User: A tryptophan lies among the helices of a site on my target, a VapC family ribonuclease toxin from a Nocardioidaceae toxin-antitoxin system.

The target sequence is: MFVLDANVVIPLYRGDHPLHAVATQWWQATVTAGKTFTVPDLVWVGFARMVTNPRVFAEPSSFRQAWEFAAAVMAHSKYVTWSGHPRTIEEFTRLSDGAGARADLITDAYIAACAATYGGTVVTFDRDFRKFDDLRVLELSA

The starting minibinder, 65 residues long, is: GWLVRFKSPADMLIAEGRASKRWNFTARQLGPPRPNGTALYRLVFDSDEDRREFERIYSPRIYRQ

Co-folded model of the target and the binder:
């Protein structure tokens, strides 16, 4: 099972994103080919914040457009419903302490904890996930 | 397979998400989106009846081929 980082979801959504082709190729080789995936709630919030931001996109989406996409992705047959679990906070503590996490790395530690809780693999363009011990990471690159 | 142009890649993923529990099909993006945002896909359904029903429901998101 794959756990998507926001930096993968955004280029799937925006065809004008420079990483669109890489993200789409991954999606088609995995999810479309039958692999399961999830997107943590925090990632959906980050997605909506970024795609509605006129400082990020010259033609930003409305929240309604962004959430129509998010809702359809969560309706996908290969989507595994994300739900909170007490073990996720335990994993978040362990991963944050182990990496000496601060500031923006705390957000990454939470995404990593989501993956660890479900025995999943984080899918990301960000190299910062290498800082977490015992974490399965699929690092995408152009 | 059925060649169809979606108004955007987001429109295709919306259709894939909503339809994937109802129909078995695969989708492949053929090349990059055009500057206007439209993108070409090849869709393969289990039956032509499924393809026709999909086309009817999602016609607002595609350009007729």
């Amino acid at each position: 099972m794959f756990v998507l980082d926001a930096n993968v979801v955004i280029p799937l959504y925006r065809g004008d994103h420079p990483l669109h082709a890489v993200a789409t190729q991954w999606w088609q080789a995995t999810v479309t080919a039958g692999k399961t995936f999830t997107v943590p709630d925090l990632v959906w919030v980050g997605f909506a914040r970024m795609v509605t931001n006129p400082r990020v996109f010259a033609e930003p989406s409305s929240f309604r457009q962004a959430w129509e996409f998010a809702a359809a992705v969560m309706a996908h047959s290969k989507y595994v419903t994300w739900s909170g679990h007490p073990r996720t906070i335990e994993e978040f503590t362990r991963l944050s302490d182990g990496a000496g996490a601060r500031a923006d790395l705390i957000t990454d530690a939470y995404i990593a904890a989501c993956a660890a809780t479900y025995g999943g693999t984080v899918v990301t363009f960000d190299r910062d996930f290498r800082k977490f011990d015992d974490l399965r990471v699929l690092e995408l690159s152009a | 397979g059925w060649l169809v142009r979606f108004k955007s890649p987001a429109d295709m993923l919306i259709a894939e998400g909503r339809a994937s529990k109802r129909w078995n099909f695969t989708a492949r993006q053929l090349g990059p989106p055009r500057p206007n945002g439209t993108a070409l896909y090849r869709l393969v359904f289990d039956s032509d009846e499924d393809r026709r029903e999909f086309e009817r429901i999602y016609s607002p998101r595609i350009y007729r081929q």

How do they meet?

Advisor: All structures and outcomes here come from computational prediction, not measurement. The binder's first helix supplies most of the interface. Its Leu13 rests against target Leu12, Trp27 and Phe69, and its Ile14 against target Glu68, Phe69 and Ala72. A strand, a loop and the second helix contribute too.

User: Does S59A improve or worsen binding?

Advisor: It improves predicted binding. Binder position 59, in the second helix, has no lasting contact with the target as serine or alanine, so contacts don't explain the gain. Alanine may stabilize the helix. This variant becomes the current lead.

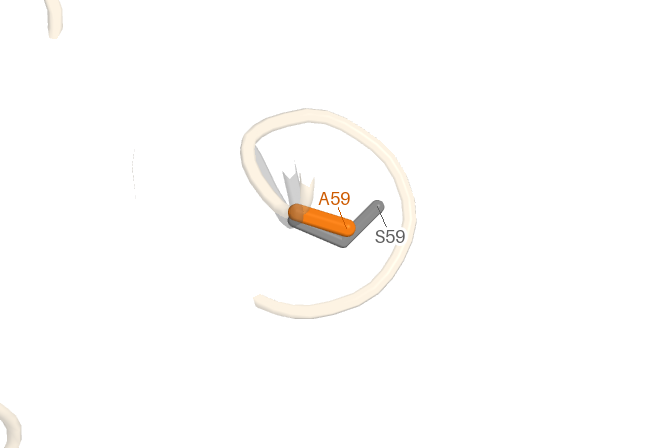
S59A is shown with the old side chain gray and the new one orange; target residues, blue in close-ups, are too distant to appear here. Dashes in these pictures mark polar contacts in a single prediction; the text counts only contacts that most of the models share.

User: Is the E16D variant a stronger or weaker binder than the current lead?

Advisor: A much weaker one, as predicted. Binder Glu16, in the first helix, lies against target Trp27 and His76 and hydrogen-bonds to both. With aspartate, no reliable binding arrangement emerges. Being a carbon shorter, it probably cannot reach those rings.

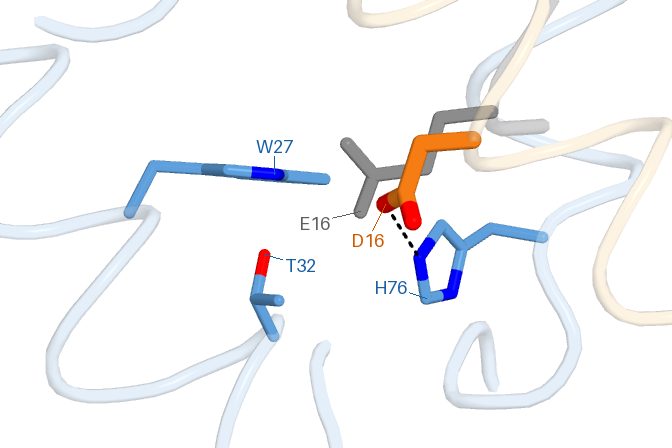
E16D is shown with target Trp27, Thr32 and His76.

User: True or false: E16L would outperform the current lead.

Advisor: False, it is expected to fall far behind. Leucine could cover a ring, but its side chain cannot make glutamate's hydrogen bonds to target Trp27 and His76, and the binder's placement becomes uncertain. Hydrophobic contact alone seems insufficient.

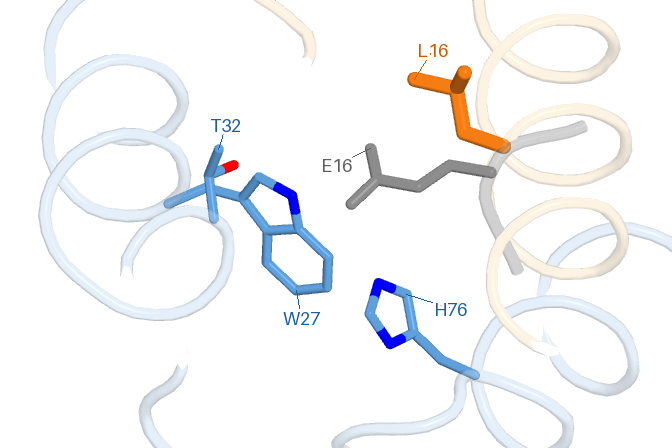
E16L is overlaid on the earlier pose, with target Trp27, Thr32 and His76.

User: Does P9G help or hurt binding?

Advisor: It hurts predicted binding badly. Binder Pro9, in the first helix, nestles against target Gly15 and His20, whereas glycine only grazes target Leu12 and His20. Binder Gln29 also loses target His20 and Thr24, and binder Pro33 loses target Gly15. The rigid ring may position this whole patch.

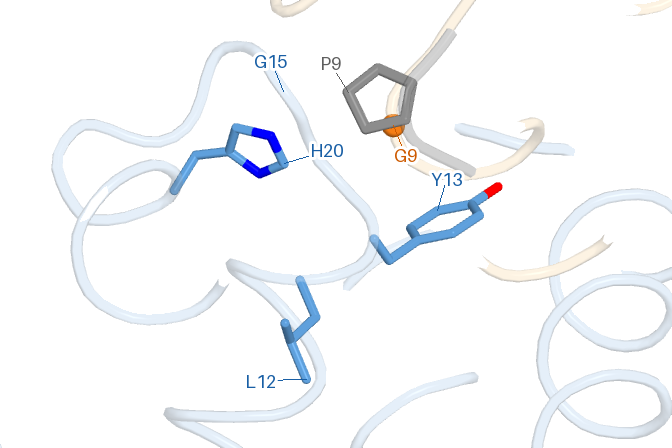
P9G is shown with target Leu12, Tyr13, Gly15 and His20.

User: Which better describes S20T, stronger or weaker?

Advisor: Far weaker, by prediction. Binder Ser20, in the first helix, hydrogen-bonds to the backbone of target Ser77. Threonine keeps a hydroxyl, yet yields no convincing complex. Its extra methyl may crowd this close approach.

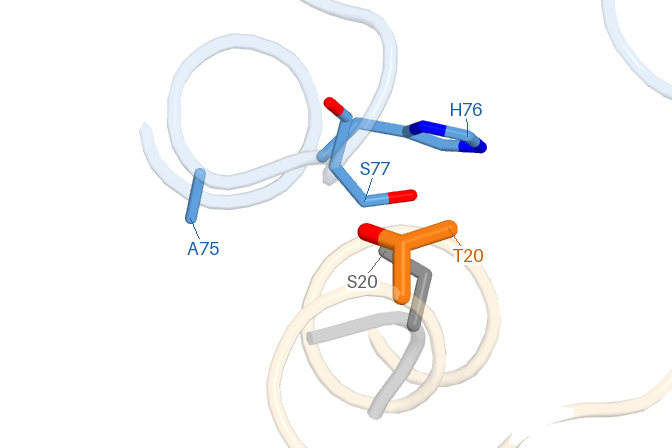
S20T is overlaid on the earlier pose, with target Ala75, His76 and Ser77.

User: True or false: P9S would beat the current lead.

Advisor: False, its computed binding is much worse. Serine trades proline's packing against target Gly15 and His20 for a hydrogen bond to the backbone of target Tyr13. Binder Gln29 and Pro33 lose the same contacts as with glycine, suggesting that a new bond cannot replace the ring's shape.

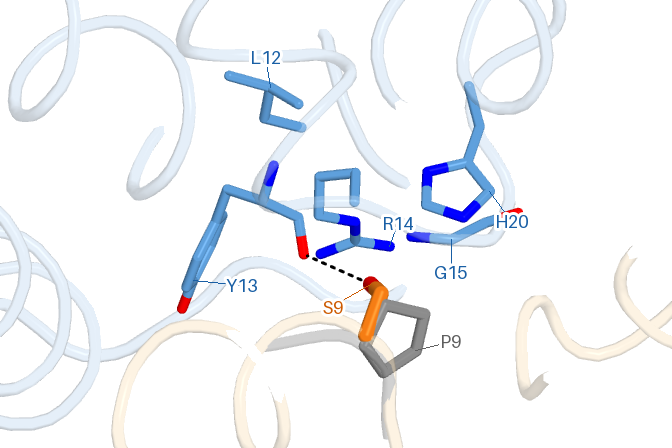
P9S is shown with target Leu12, Tyr13, Arg14, Gly15 and His20.

User: Does P33A improve or worsen binding?

Advisor: It greatly worsens modelled binding. Binder Pro33 presses against target Gly15 and His20 from a loop. Alanine only brushes that histidine, and binder Gln29 loses its hydrogen bond to it. Proline likely provides both contact surface and loop stiffness.

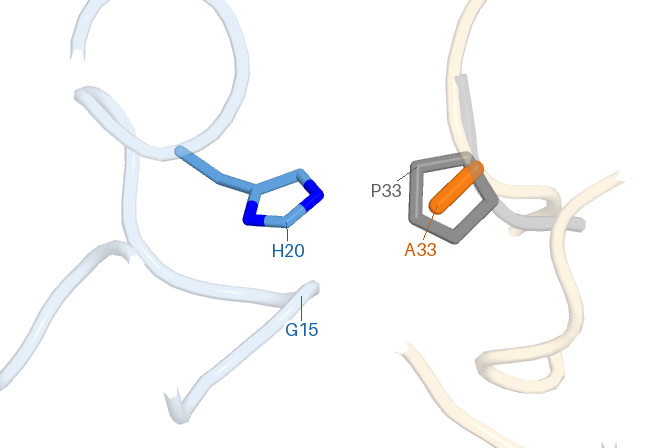
P33A is shown with target Gly15 and His20.

User: Is the A10I variant stronger or weaker?

Advisor: Much weaker in the prediction. Binder Ala10, in the first helix, sets its methyl against target Tyr13. With isoleucine the binder finds no dependable position, perhaps because the branched side chain holds the helix away.

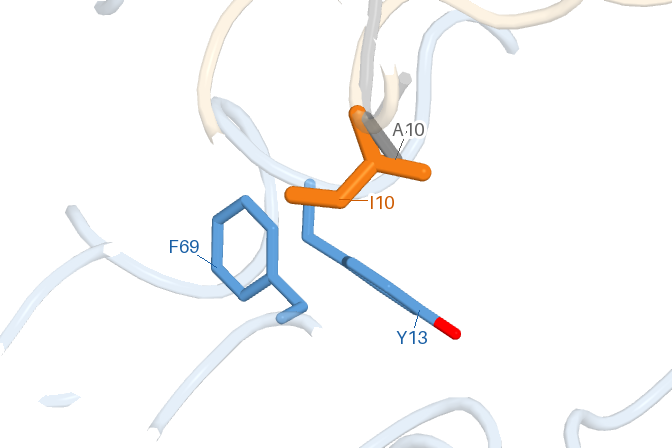
A10I is overlaid on the earlier pose, with target Tyr13 and Phe69.

User: True or false: G17K would outperform the current lead.

Advisor: False, it is predicted to underperform severely. Binder Gly17, in the first helix, skims target Ala72, Ala75 and His76. Lysine leaves the docking unresolved. Such light contact may mark a spot with little room for a side chain.

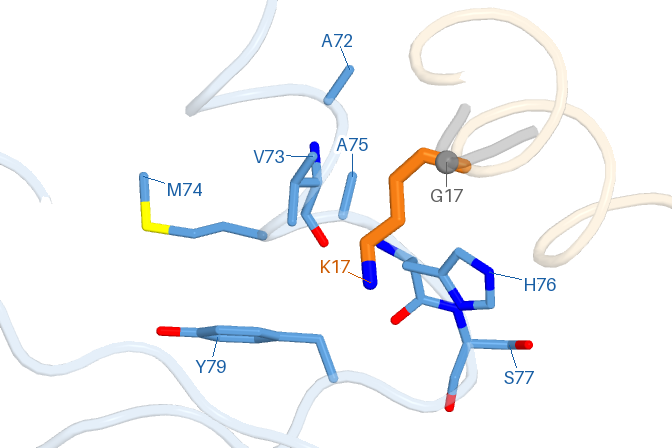
G17K is overlaid on the earlier pose, with target residues including Ala72, Ala75 and His76.

User: Does K21I help or hurt?

Advisor: It sharply reduces expected binding. Binder Lys21, in the first helix, leans on target Ser77, and isoleucine gives no trustworthy arrangement. A flexible chain with a charged tip plausibly suits this polar spot better than a branched hydrocarbon.

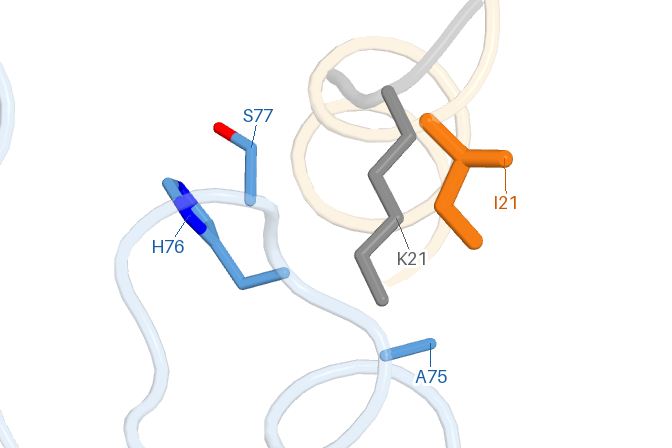
K21I is overlaid on the earlier pose, with target Ala75, His76 and Ser77.

User: Does R61Y make a stronger binder or a weaker one?

Advisor: A far weaker one, as computed. Binder Arg61, in the second helix, forms a salt bridge with target Glu68. With neutral tyrosine the complex is uncertain, which suggests the charge pairing matters.

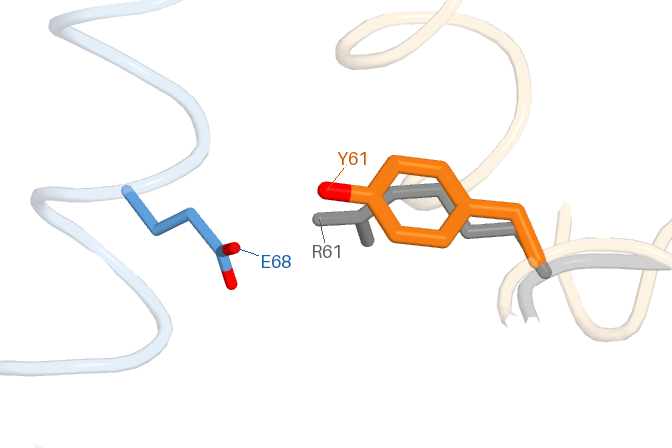
R61Y is overlaid on the earlier pose, with target Glu68.

User: True or false: A10L would beat the current lead.

Advisor: False, predicted binding drops steeply. Alanine's fit against target Tyr13 gives way to an unsettled placement. Leucine suits helices better than isoleucine does, so bulk is the likelier problem for both.

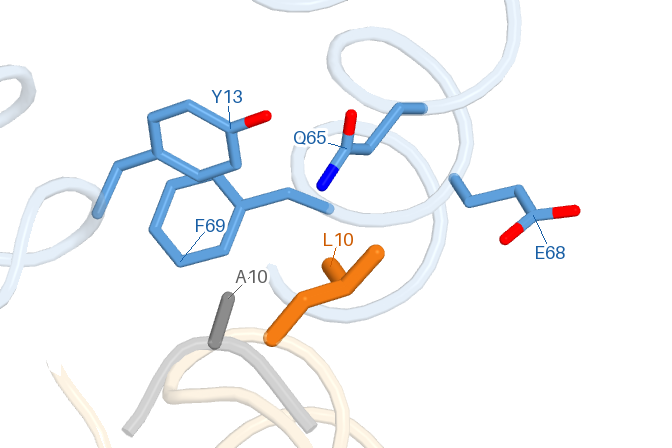
A10L is shown with target Tyr13, Gln65, Glu68 and Phe69.

User: Does Q29E improve or worsen binding?

Advisor: It improves modelled binding. Binder Gln29, in the second strand, hydrogen-bonds to target His20 and touches target Thr24. Glutamate keeps both interactions and also packs against the histidine, while binder Ser20 gains contact with target His76. A carboxylate may be the better partner for the histidine's ring NH. This variant, carrying S59A and Q29E, becomes the current lead.

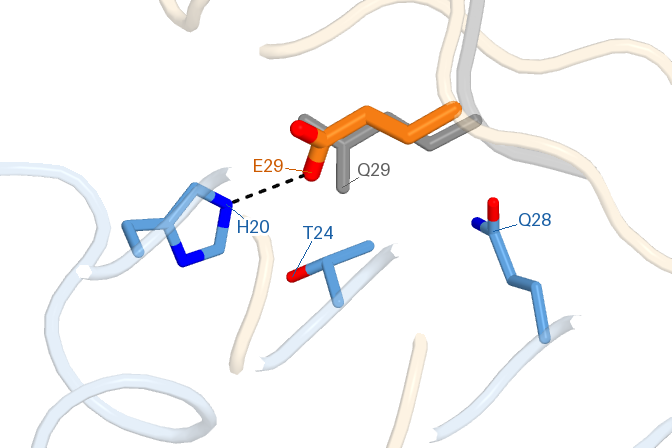
Q29E is shown with target His20, Thr24 and Gln28.

User: Is E29K stronger or weaker than the current lead?

Advisor: Much weaker, by prediction. Lysine still hydrogen-bonds to target His20 and touches target Thr24, but no longer packs against that histidine, and binder Ser20 loses target His76. With glutamate ahead of glutamine and lysine far behind glutamate, negative charge appears preferred.

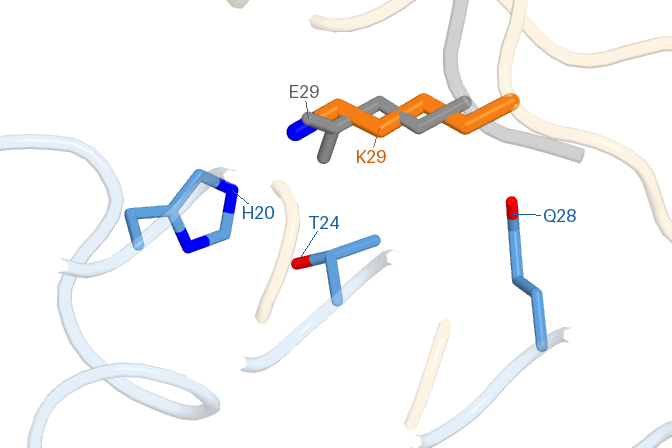
E29K is shown with target His20, Thr24 and Gln28.

User: True or false: S20D would outperform the current lead.

Advisor: False, it is expected to bind far less well. Serine touches target His76 and bonds to the backbone of target Ser77, while aspartate holds no consistent contact. The binder shifts: its Ala10 gains target Phe69, but its Glu16 loses a hydrogen bond that the current lead makes to target Thr32. A larger, charged group apparently fits poorly.

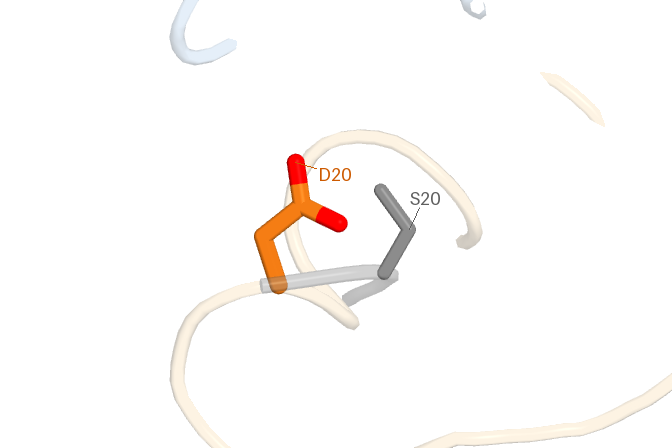
S20D is shown with the old binder overlaid on the new pose and no target residue near enough to draw.

User: Does E16P help or hurt?

Advisor: It hurts computed binding greatly, leaving no credible complex. Proline cannot reproduce glutamate's hydrogen bonds to target Trp27, Thr32 and His76, and it may also kink the binder's first helix.

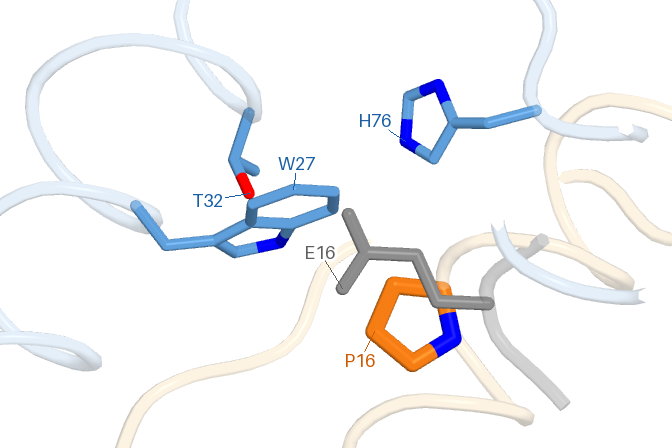
E16P is shown with target Trp27, Thr32 and His76.

User: With Q29E in place, is A10L stronger or weaker than the current lead?

Advisor: Again far weaker in the prediction. Alanine sits against target Tyr13, whereas leucine leaves the binder without a clear position. The strand edit does not seem to relieve the presumed crowding.

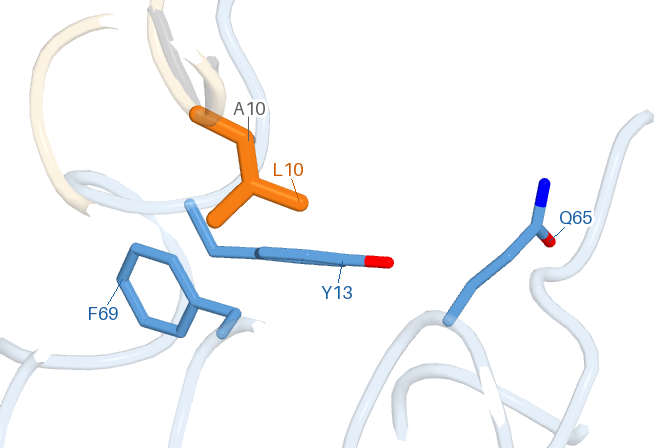
A10L is overlaid on the earlier pose, with target Tyr13, Gln65 and Phe69.

User: True or false: S20Q would beat the current lead.

Advisor: False, its predicted binding is much poorer. Glutamine hydrogen-bonds to target His76 and Ser77, replacing serine's packing and backbone bond. However, binder Glu16 loses its bond to target Thr32, and binder Lys21 loses target Ser77. As with threonine and aspartate, extra size may disturb the fit.

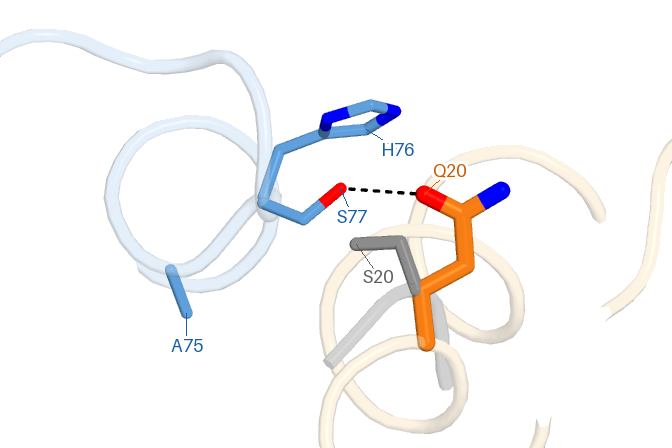
S20Q is shown with target Ala75, His76 and Ser77.

User: Does P33F improve or worsen binding?

Advisor: It worsens expected binding by a wide margin. Proline fits against target Gly15 and His20, but phenylalanine produces no reliable docking. Since alanine also fares badly, the loop probably depends on proline's particular shape.

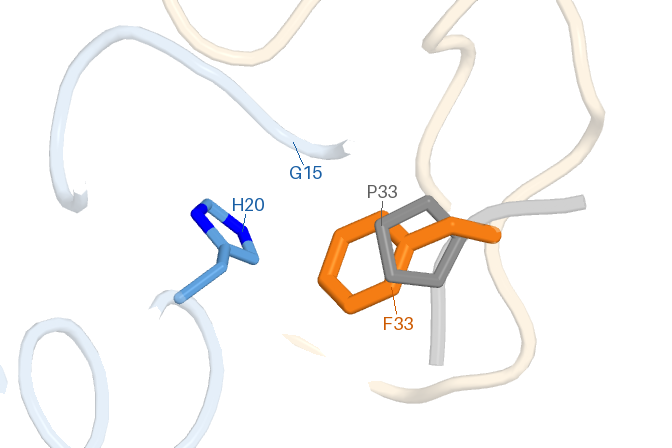
P33F is shown with target Gly15 and His20.

User: Which design is best overall?

Advisor: The one carrying S59A and Q29E. Its interface is modelled with confidence, and its predicted binding is far better than the starting design's. It also shows binder Thr26, in the second strand, against target Thr32.

Its sequence is: GWLVRFKSPADMLIAEGRASKRWNFTARELGPPRPNGTALYRLVFDSDEDRREFERIYAPRIYRQ

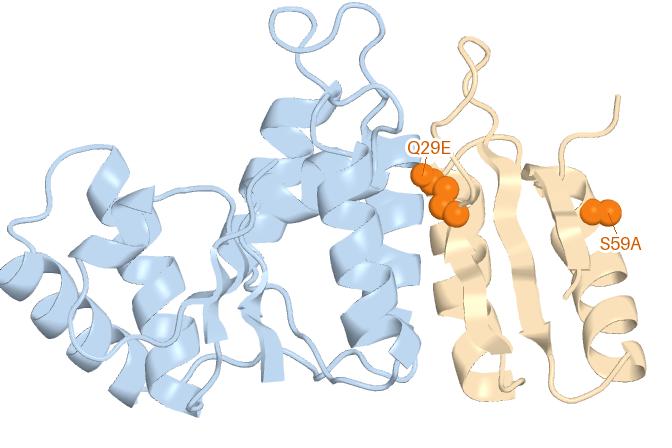
The final complex is shown with the target pale blue, the binder pale orange and the side chains that differ from the start as orange spheres.

User: What does this target want from a binder?

Advisor: The predictions favor a closely seated helix. Binder Leu13 and Ile14 cover the hydrophobic patch around target Phe69, and binder Arg18 pairs with target Glu68, though no variant tests these positions. Binder Glu16 offers a long, hydrogen-bonding side chain to target Trp27, Thr32 and His76. Binder Arg61 supplies positive charge to target Glu68, and flexible binder Lys21 suits target Ser77.

Around target His20, they favor prolines at binder positions 9 and 33 and glutamate at 29. Away from the interface, alanine is preferred to serine at binder position 59. They favor keeping binder Ala10, Gly17 and Ser20 small, and they disfavor replacing either proline, shortening binder Glu16 or making it nonpolar, putting hydrophobic residues at binder positions 21 or 61, and placing lysine at 29.